# Design review: a minibinder against a phosphotyrosine protein phosphatase I domain

A loop phenylalanine is the hydrophobic landmark of this otherwise largely polar site. The target is a phosphotyrosine protein phosphatase I domain-containing protein from Alphaproteobacteria, and the binder has 76 residues.

Target sequence: MRILFVCGRARARSPTAEQIFARLPGIETASAGVSPDADEPVDADHLTWAEIVVVMERAHRRKLMRRFGAALRGTRLVCLDIPDVHDFMAPALVALLDARAGRFLPR

Starting binder: RPYTPEELAAFRADFSERVEETVPEFLAIDGELAEEALEVAARHLARFGAGEPVDIEDFLAFQRTVQRARRKGLIR

A model of the two together, with the target as the first chain:
Amino acid sequence: MRILFVCGRARARSPTAEQIFARLPGIETASAGVSPDADEPVDADHLTWAEIVVVMERAHRRKLMRRFGAALRGTRLVCLDIPDVHDFMAPALVALLDARAGRFLPR
Amino acid sequence: RPYTPEELAAFRADFSERVEETVPEFLAIDGELAEEALEVAARHLARFGAGEPVDIEDFLAFQRTVQRARRKGLIR
């Protein structure tokens, strides 16, 4: 299952999620950002690759829908509601990602 | 639950192992993505071997480069 994690700049929240879930059996992860200055800007190739898109904030979902609405038809979108207050791999961020993983991981 | 110091050290070691696992795939191809990946891998392994902390910018650059290569079908 291919999971794309999306946050603002792709420097902390989405790369942390990409790293910690990458080792799960049958899971492939990637990360991208919706901001113009993102280190890995989200594009149509990311969205075609992804089977599930997981955003960190509702604003990220709105931005994706505005820019890529047609490409997202039929794609599952999940929001984790994780604010931009954590560094890459911060223990509190990892704990939140683990706690909310049930929103996107298969049973 | 927050990661322990031991769990965080395991992530550093895991990053090194993943770098070593992907190098043969990048050695088998040409292009800018392969050149970038191999350069970052060499830097990280030197820091790891010297006992230096993980460079977060190198980790993030490596993640981006690997994922771009995978989406393009250049590596597995």

That phenylalanine is target F88. Binder helix 3 runs from it past target E18 to target E40, H46 and W49, while binder helix 1 meets target M89 and R23. All structures and binding effects here are computed, not measured. Each variant is compared with the parent sequence, the best design up to that point.

## F11N

Binder F11, in helix 1, rests against target M89. Binding-wise, the F11N variant is predicted to be impaired, so F11 stays. The variant cannot be placed reliably on the target; a small polar amide is probably a poor partner for methionine.

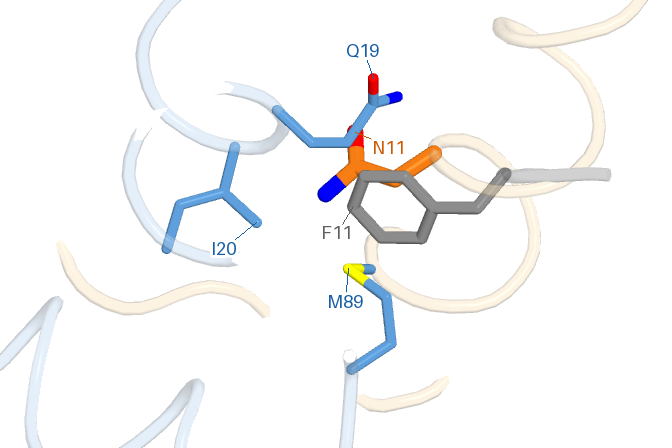
F11N near target Q19, I20 and M89, with the old side chain gray, the new one orange and target residues blue. Each close-up shows one of several predicted models, with close polar atoms joined by dashes; the discussion ignores those that don't recur across predictions.

## F11W

Tryptophan replaces the same phenylalanine beside target M89. In the F11W variant, predicted recognition of the target is about equal to the parent's, and F11 is retained. The indole touches both target F88 and M89, and binder L8 reaches target P91, but the extra bulk apparently brings no net benefit.

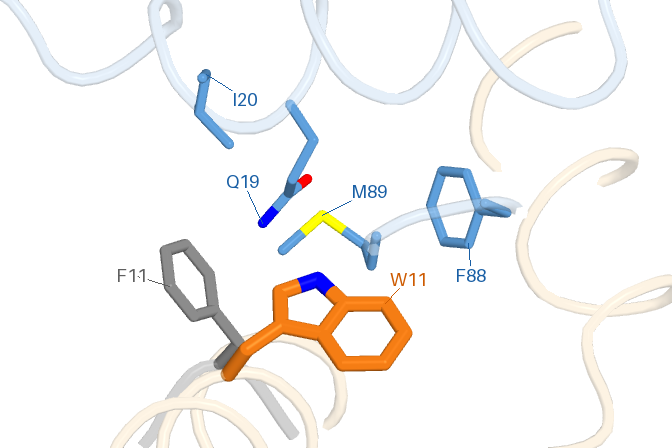
F11W beside target Q19, I20, F88 and M89.

## R71K

Binder R71, late in helix 3, forms a salt bridge with target E40, hydrogen-bonds to target H46 and lies against that histidine and target W49. The binding outlook for R71K is likely strongly negative, and arginine stays. No dependable binding mode emerges. Lysine preserves the charge, which suggests that the flat, hydrogen-bonding guanidinium group matters.

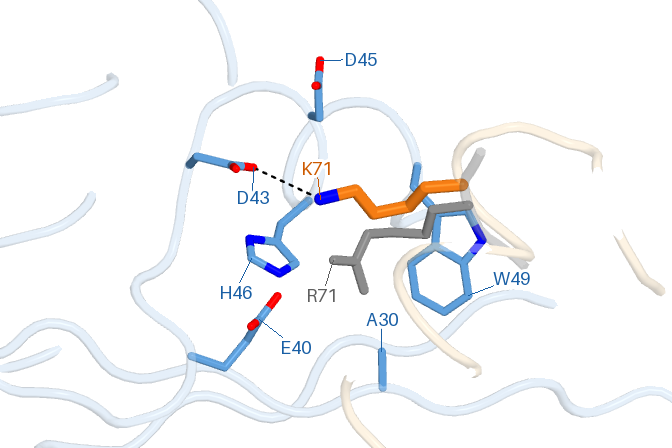
R71K among target A30, E40, D43, D45, H46 and W49.

## R68E

One turn earlier, binder R68 leans on target E40 and pairs with its charge. Following R68E, the binder is expected to bind far less tightly, so the mutation is dropped. Its position on the target is uncertain, plausibly because target D39 and E40 repel the new carboxylate.

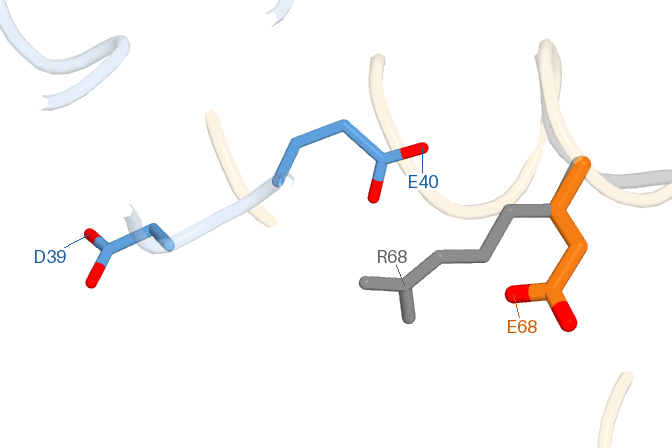
R68E laid onto the earlier design's pose, beside target D39 and E40.

## R1G

Binder R1, in the N-terminal loop, has no lasting contact with the target. Binding-wise, the R1G variant is predicted to be improved, and it becomes the parent sequence. Glycine makes no steady contact either, but binder P2 now touches target D87 and binder Y3 hydrogen-bonds to the backbone of target F88. Binder E57 loses both its salt bridge to target R11 and its proximity to the like-charged target D39. Removing arginine may let the terminus settle closer.

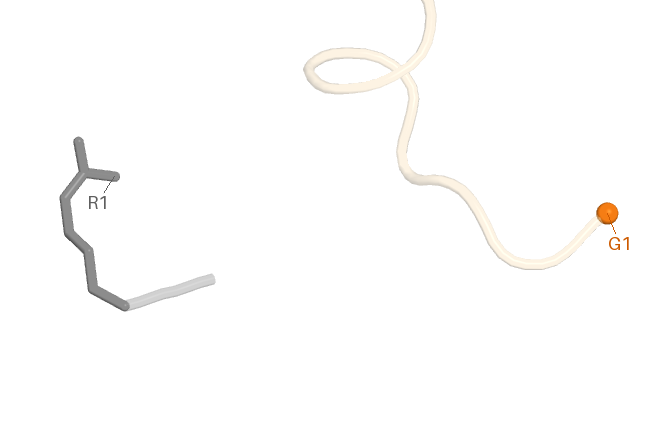
R1G with the old binder laid onto the new pose and no target residue near enough to draw.

## Q63W

Binder Q63, midway along helix 3, sits against target E18 and hydrogen-bonds to it. In the Q63W variant, modelled recognition is far poorer than in the parent, and glutamine is kept. The complex is poorly defined; a rigid indole probably cannot fit this polar spot.

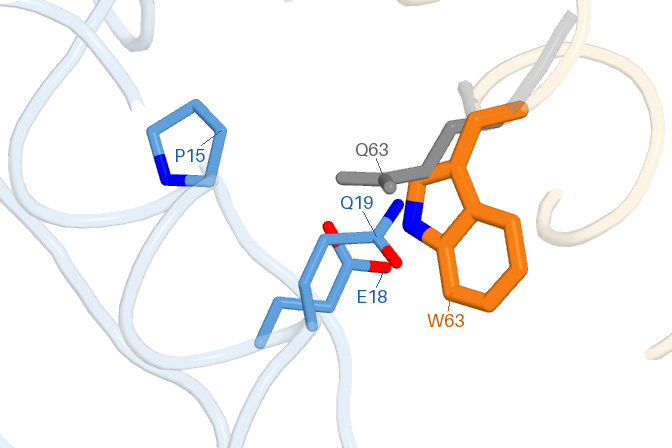
Q63W near target P15, E18 and Q19.

## L60Y

Binder L60, in helix 3, makes a hydrophobic contact with target F88. The binding outlook for L60Y is likely very unfavorable, so leucine remains. No reliable arrangement is found, perhaps because tyrosine's ring and hydroxyl need more room than is available.

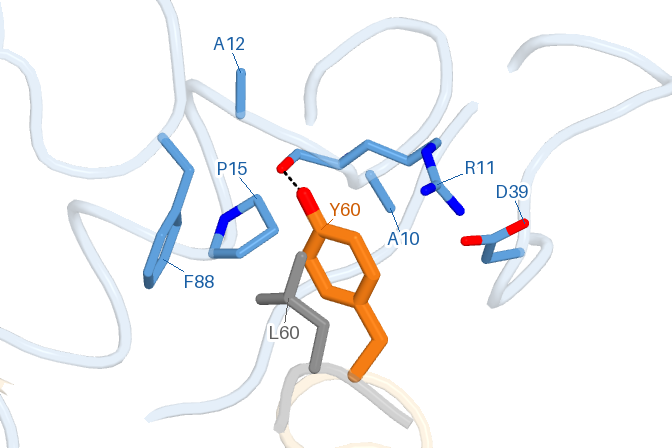
L60Y among target A10, R11, A12, P15, D39 and F88.

## Q67S

Binder Q67, in helix 3, hydrogen-bonds to the backbone of target T29 and touches target A30. Following Q67S, the binder is expected to bind about as tightly as the parent, which stays unchanged. Serine only grazes target E18, T29 and A30, and binder P2 leaves target D87. New contacts may compensate: binder Y3 with target M89, binder E57 with target R11, and binder L60 with target P15.

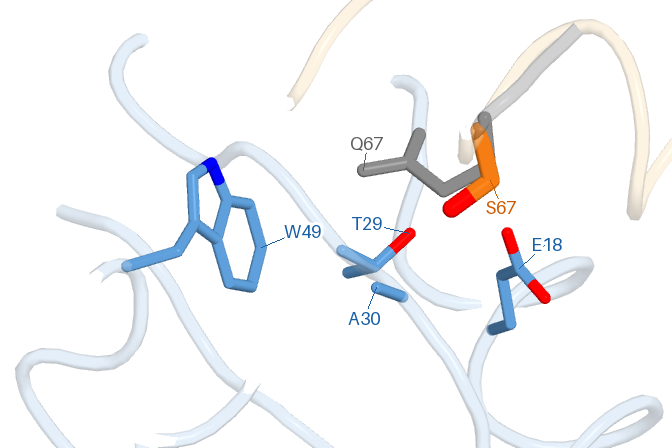
Q67S near target E18, T29, A30 and W49.

## I56L

Binder I56, early in helix 3, only brushes target F88 in the parent. Binding-wise, the I56L variant is predicted to be severely impaired and is set aside. Leucine does pack against target F88, and binder Y3 and F11 gain contacts. However, binder L60 and Y3 lose their hold on target F88, and binder P2 leaves target D87. The new packing may displace more useful interactions.

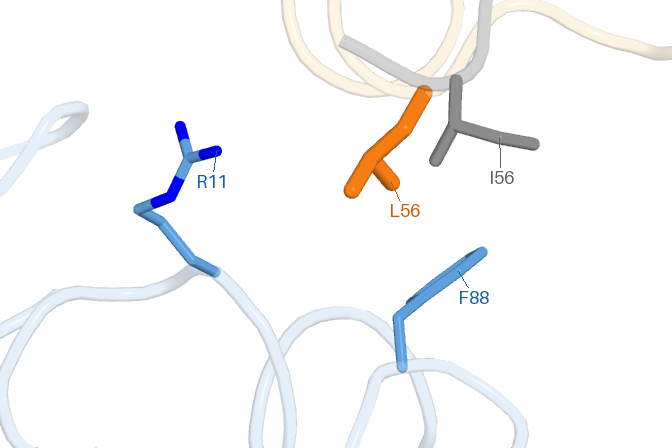
I56L beside target R11 and F88.

## D14L

Binder D14, in helix 1, hydrogen-bonds to target Q19 and forms a salt bridge with target R23. In the D14L variant, predicted recognition is improved, making R1G+D14L the parent sequence. Leucine lies against target Q19, while binder E57 regains its bridge to target R11 and again approaches target D39. Nonpolar packing may be worth more here than polar bonds that compete with water.

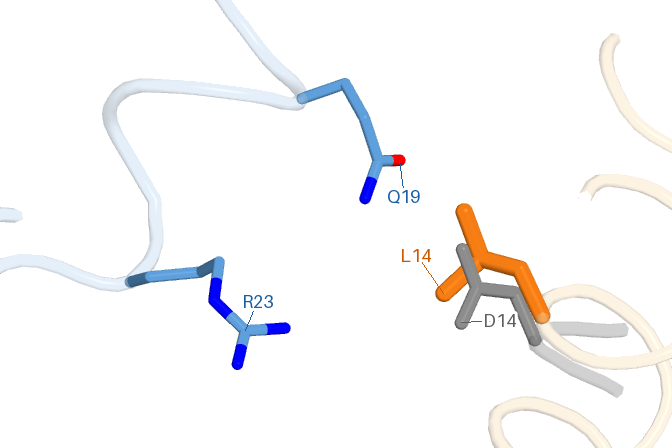
D14L beside target Q19 and R23.

## Y3K

Binder Y3, in the N-terminal loop, hydrogen-bonds to the backbone of target F88. The binding outlook for Y3K is likely negative, and tyrosine stays. Lysine forms a salt bridge with target D87 and binder I56 and F59 gain packing, but binder P2 and E57 lose target D87 and R11, respectively. The new ion pair seemingly cannot repay the losses.

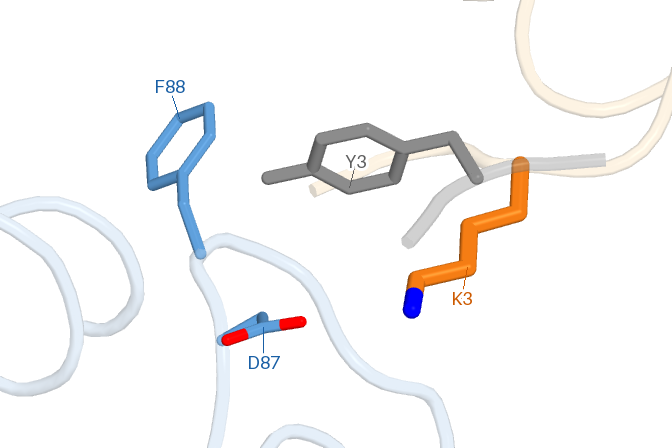
Y3K beside target D87 and F88.

## R71S

Serine replaces binder R71, which spans target E40, H46 and W49. Following R71S, the binder is expected to bind much less tightly, so the parent stands. There is no trustworthy placement; serine is presumably too short to reach these partners.

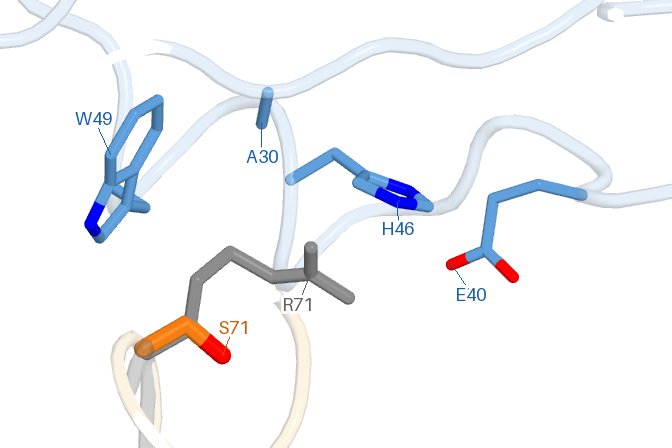
R71S laid onto the earlier design's pose, near target A30, E40, H46 and W49.

## R71A

Alanine takes the place of the same arginine at target E40, H46 and W49. Binding-wise, the R71A variant is computed to be greatly impaired, and R71 is retained. The complex is again ill-defined. Together with lysine and serine, this points to a need for arginine's combination of charge, reach and shape.

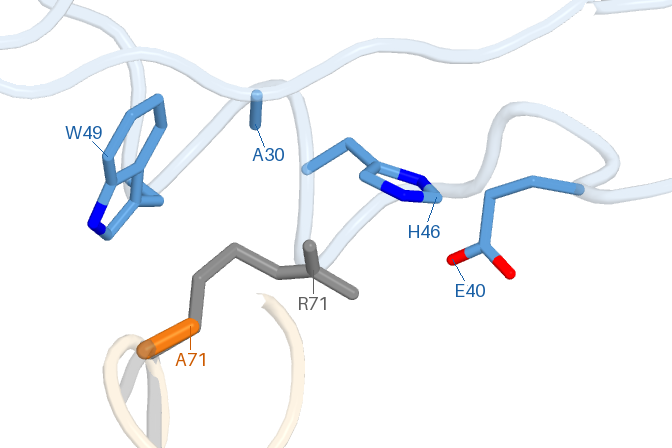
R71A laid onto the earlier design's pose, near target A30, E40, H46 and W49.

## Q67S on R1G+D14L

Binder Q67 still contacts target A30 and the backbone of target T29. In this Q67S variant, predicted recognition is improved, and R1G+D14L+Q67S becomes the parent sequence. Serine now hydrogen-bonds to target E18, and binder E7 touches target P91. The same mutation was neutral before D14L, so binder L14 may shift the binder enough to bring the hydroxyl within reach.

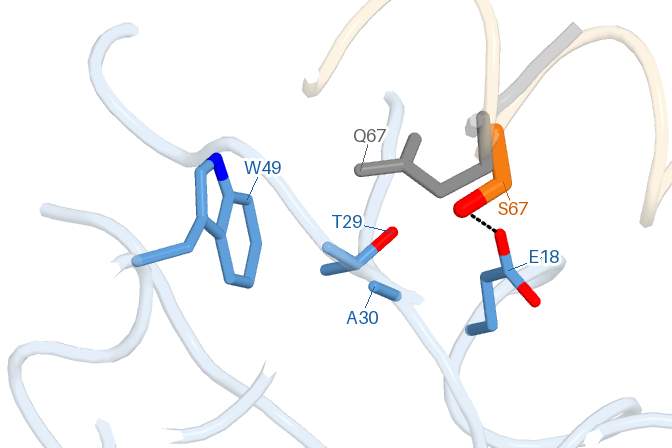
Q67S with target E18, T29, A30 and W49.

## S67F

Binder S67 hydrogen-bonds to target E18. The binding outlook for S67F is likely strongly negative, and serine is kept. No convincing binding mode results. Phenylalanine cannot make the hydrogen bonds that serine and glutamine offer, and it probably crowds the target strand.

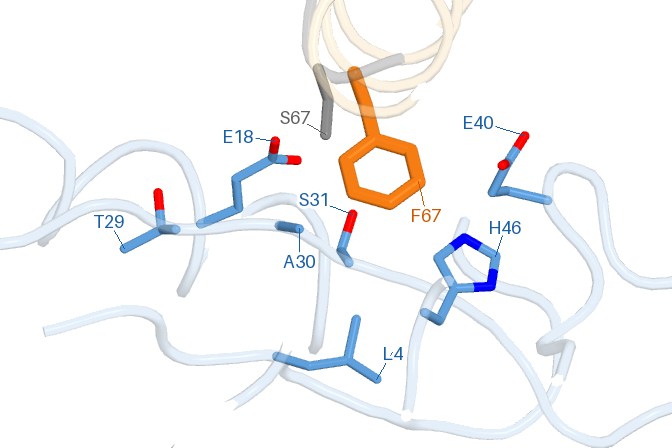
S67F among target L4, E18, T29, A30, S31, E40 and H46.

## F11L

Binder F11 still rests on target M89. Following F11L, the binder is expected to bind more tightly, and the mutation joins the parent sequence. Leucine contacts both target F88 and M89. Tryptophan reached both without benefit in an earlier background, so a compact hydrophobic side chain may simply fit better.

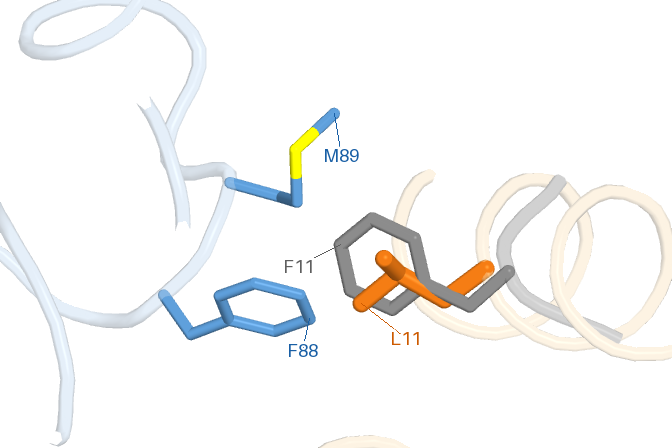
F11L beside target F88 and M89.

## L14P

Binder L14 lies against target Q19. Binding-wise, the L14P variant is predicted to be impaired, so leucine stays. Proline scarcely reaches target Q19; binder F59 and Q63 now pack against that residue, but Q63 loses its hydrogen bond to it. Lacking a backbone NH, proline may also distort helix 1.

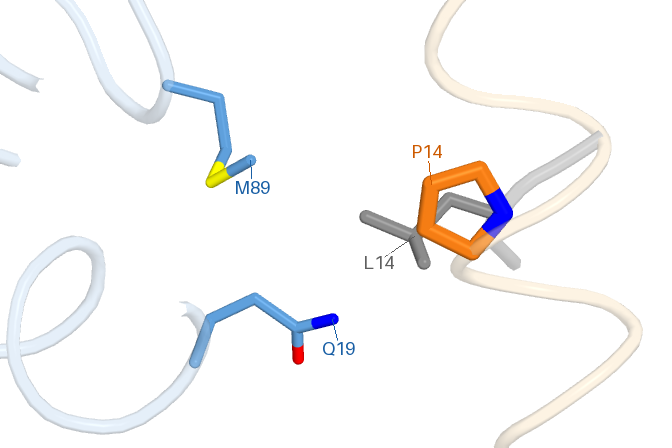
L14P near target Q19 and M89.

## Q63N

Binder Q63 now hydrogen-bonds to target E18, Q19 and the P15 backbone, and also rests on E18. In the Q63N variant, modelled recognition is poorer than in the parent, and glutamine remains. Asparagine keeps only the bond to target Q19, probably because it is one methylene shorter.

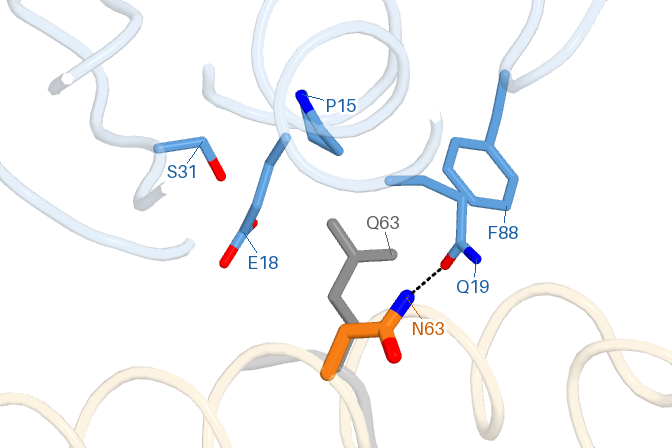
Q63N among target P15, E18, Q19, S31 and F88.

## R1G+F11L+D14L+Q67S

The best design overall carries these four mutations. It is predicted to bind far better than the start, with a confidently modelled interface.

Final binder: GPYTPEELAALRALFSERVEETVPEFLAIDGELAEEALEVAARHLARFGAGEPVDIEDFLAFQRTVSRARRKGLIR

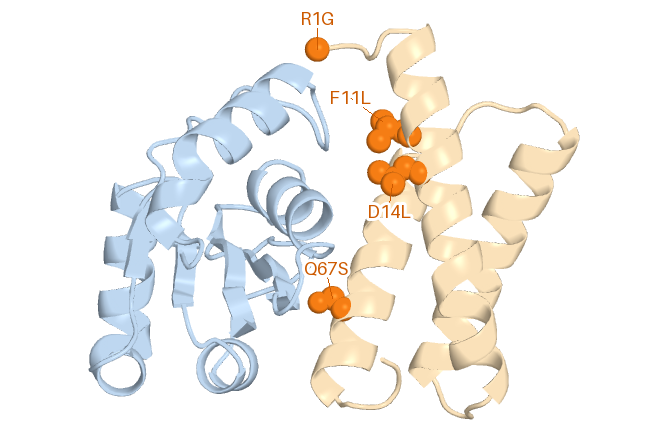
The final complex, with the target pale blue, the binder pale orange and side chains that differ from the start as orange spheres.

## What this target wants from a binder

Along binder helix 3, the predictions favor arginine at 71 for target E40, H46 and W49, and a positive charge at 68 for target E40. Around target E18 they favor hydrogen-bonding side chains of suitable length: glutamine at binder position 63 and, once L14 is present, serine at 67. Near target F88 they favor keeping binder L60 and I56.

On helix 1, the predictions favor leucine at 11 against target F88 and M89, and at 14 against target Q19. At the binder's N-terminus they prefer G1, whose backbone hydrogen-bonds to target D87 in the final model, and Y3, which bonds to the backbone of target F88.

They argue against aromatic bulk at binder positions 60, 63 and 67, an acid at 68, asparagine at 11, lysine at 3 and proline at 14. Even the conservative mutations R71K, I56L and Q63N weaken predicted binding, which suggests that this site is sensitive to side-chain length and shape as well as chemical class.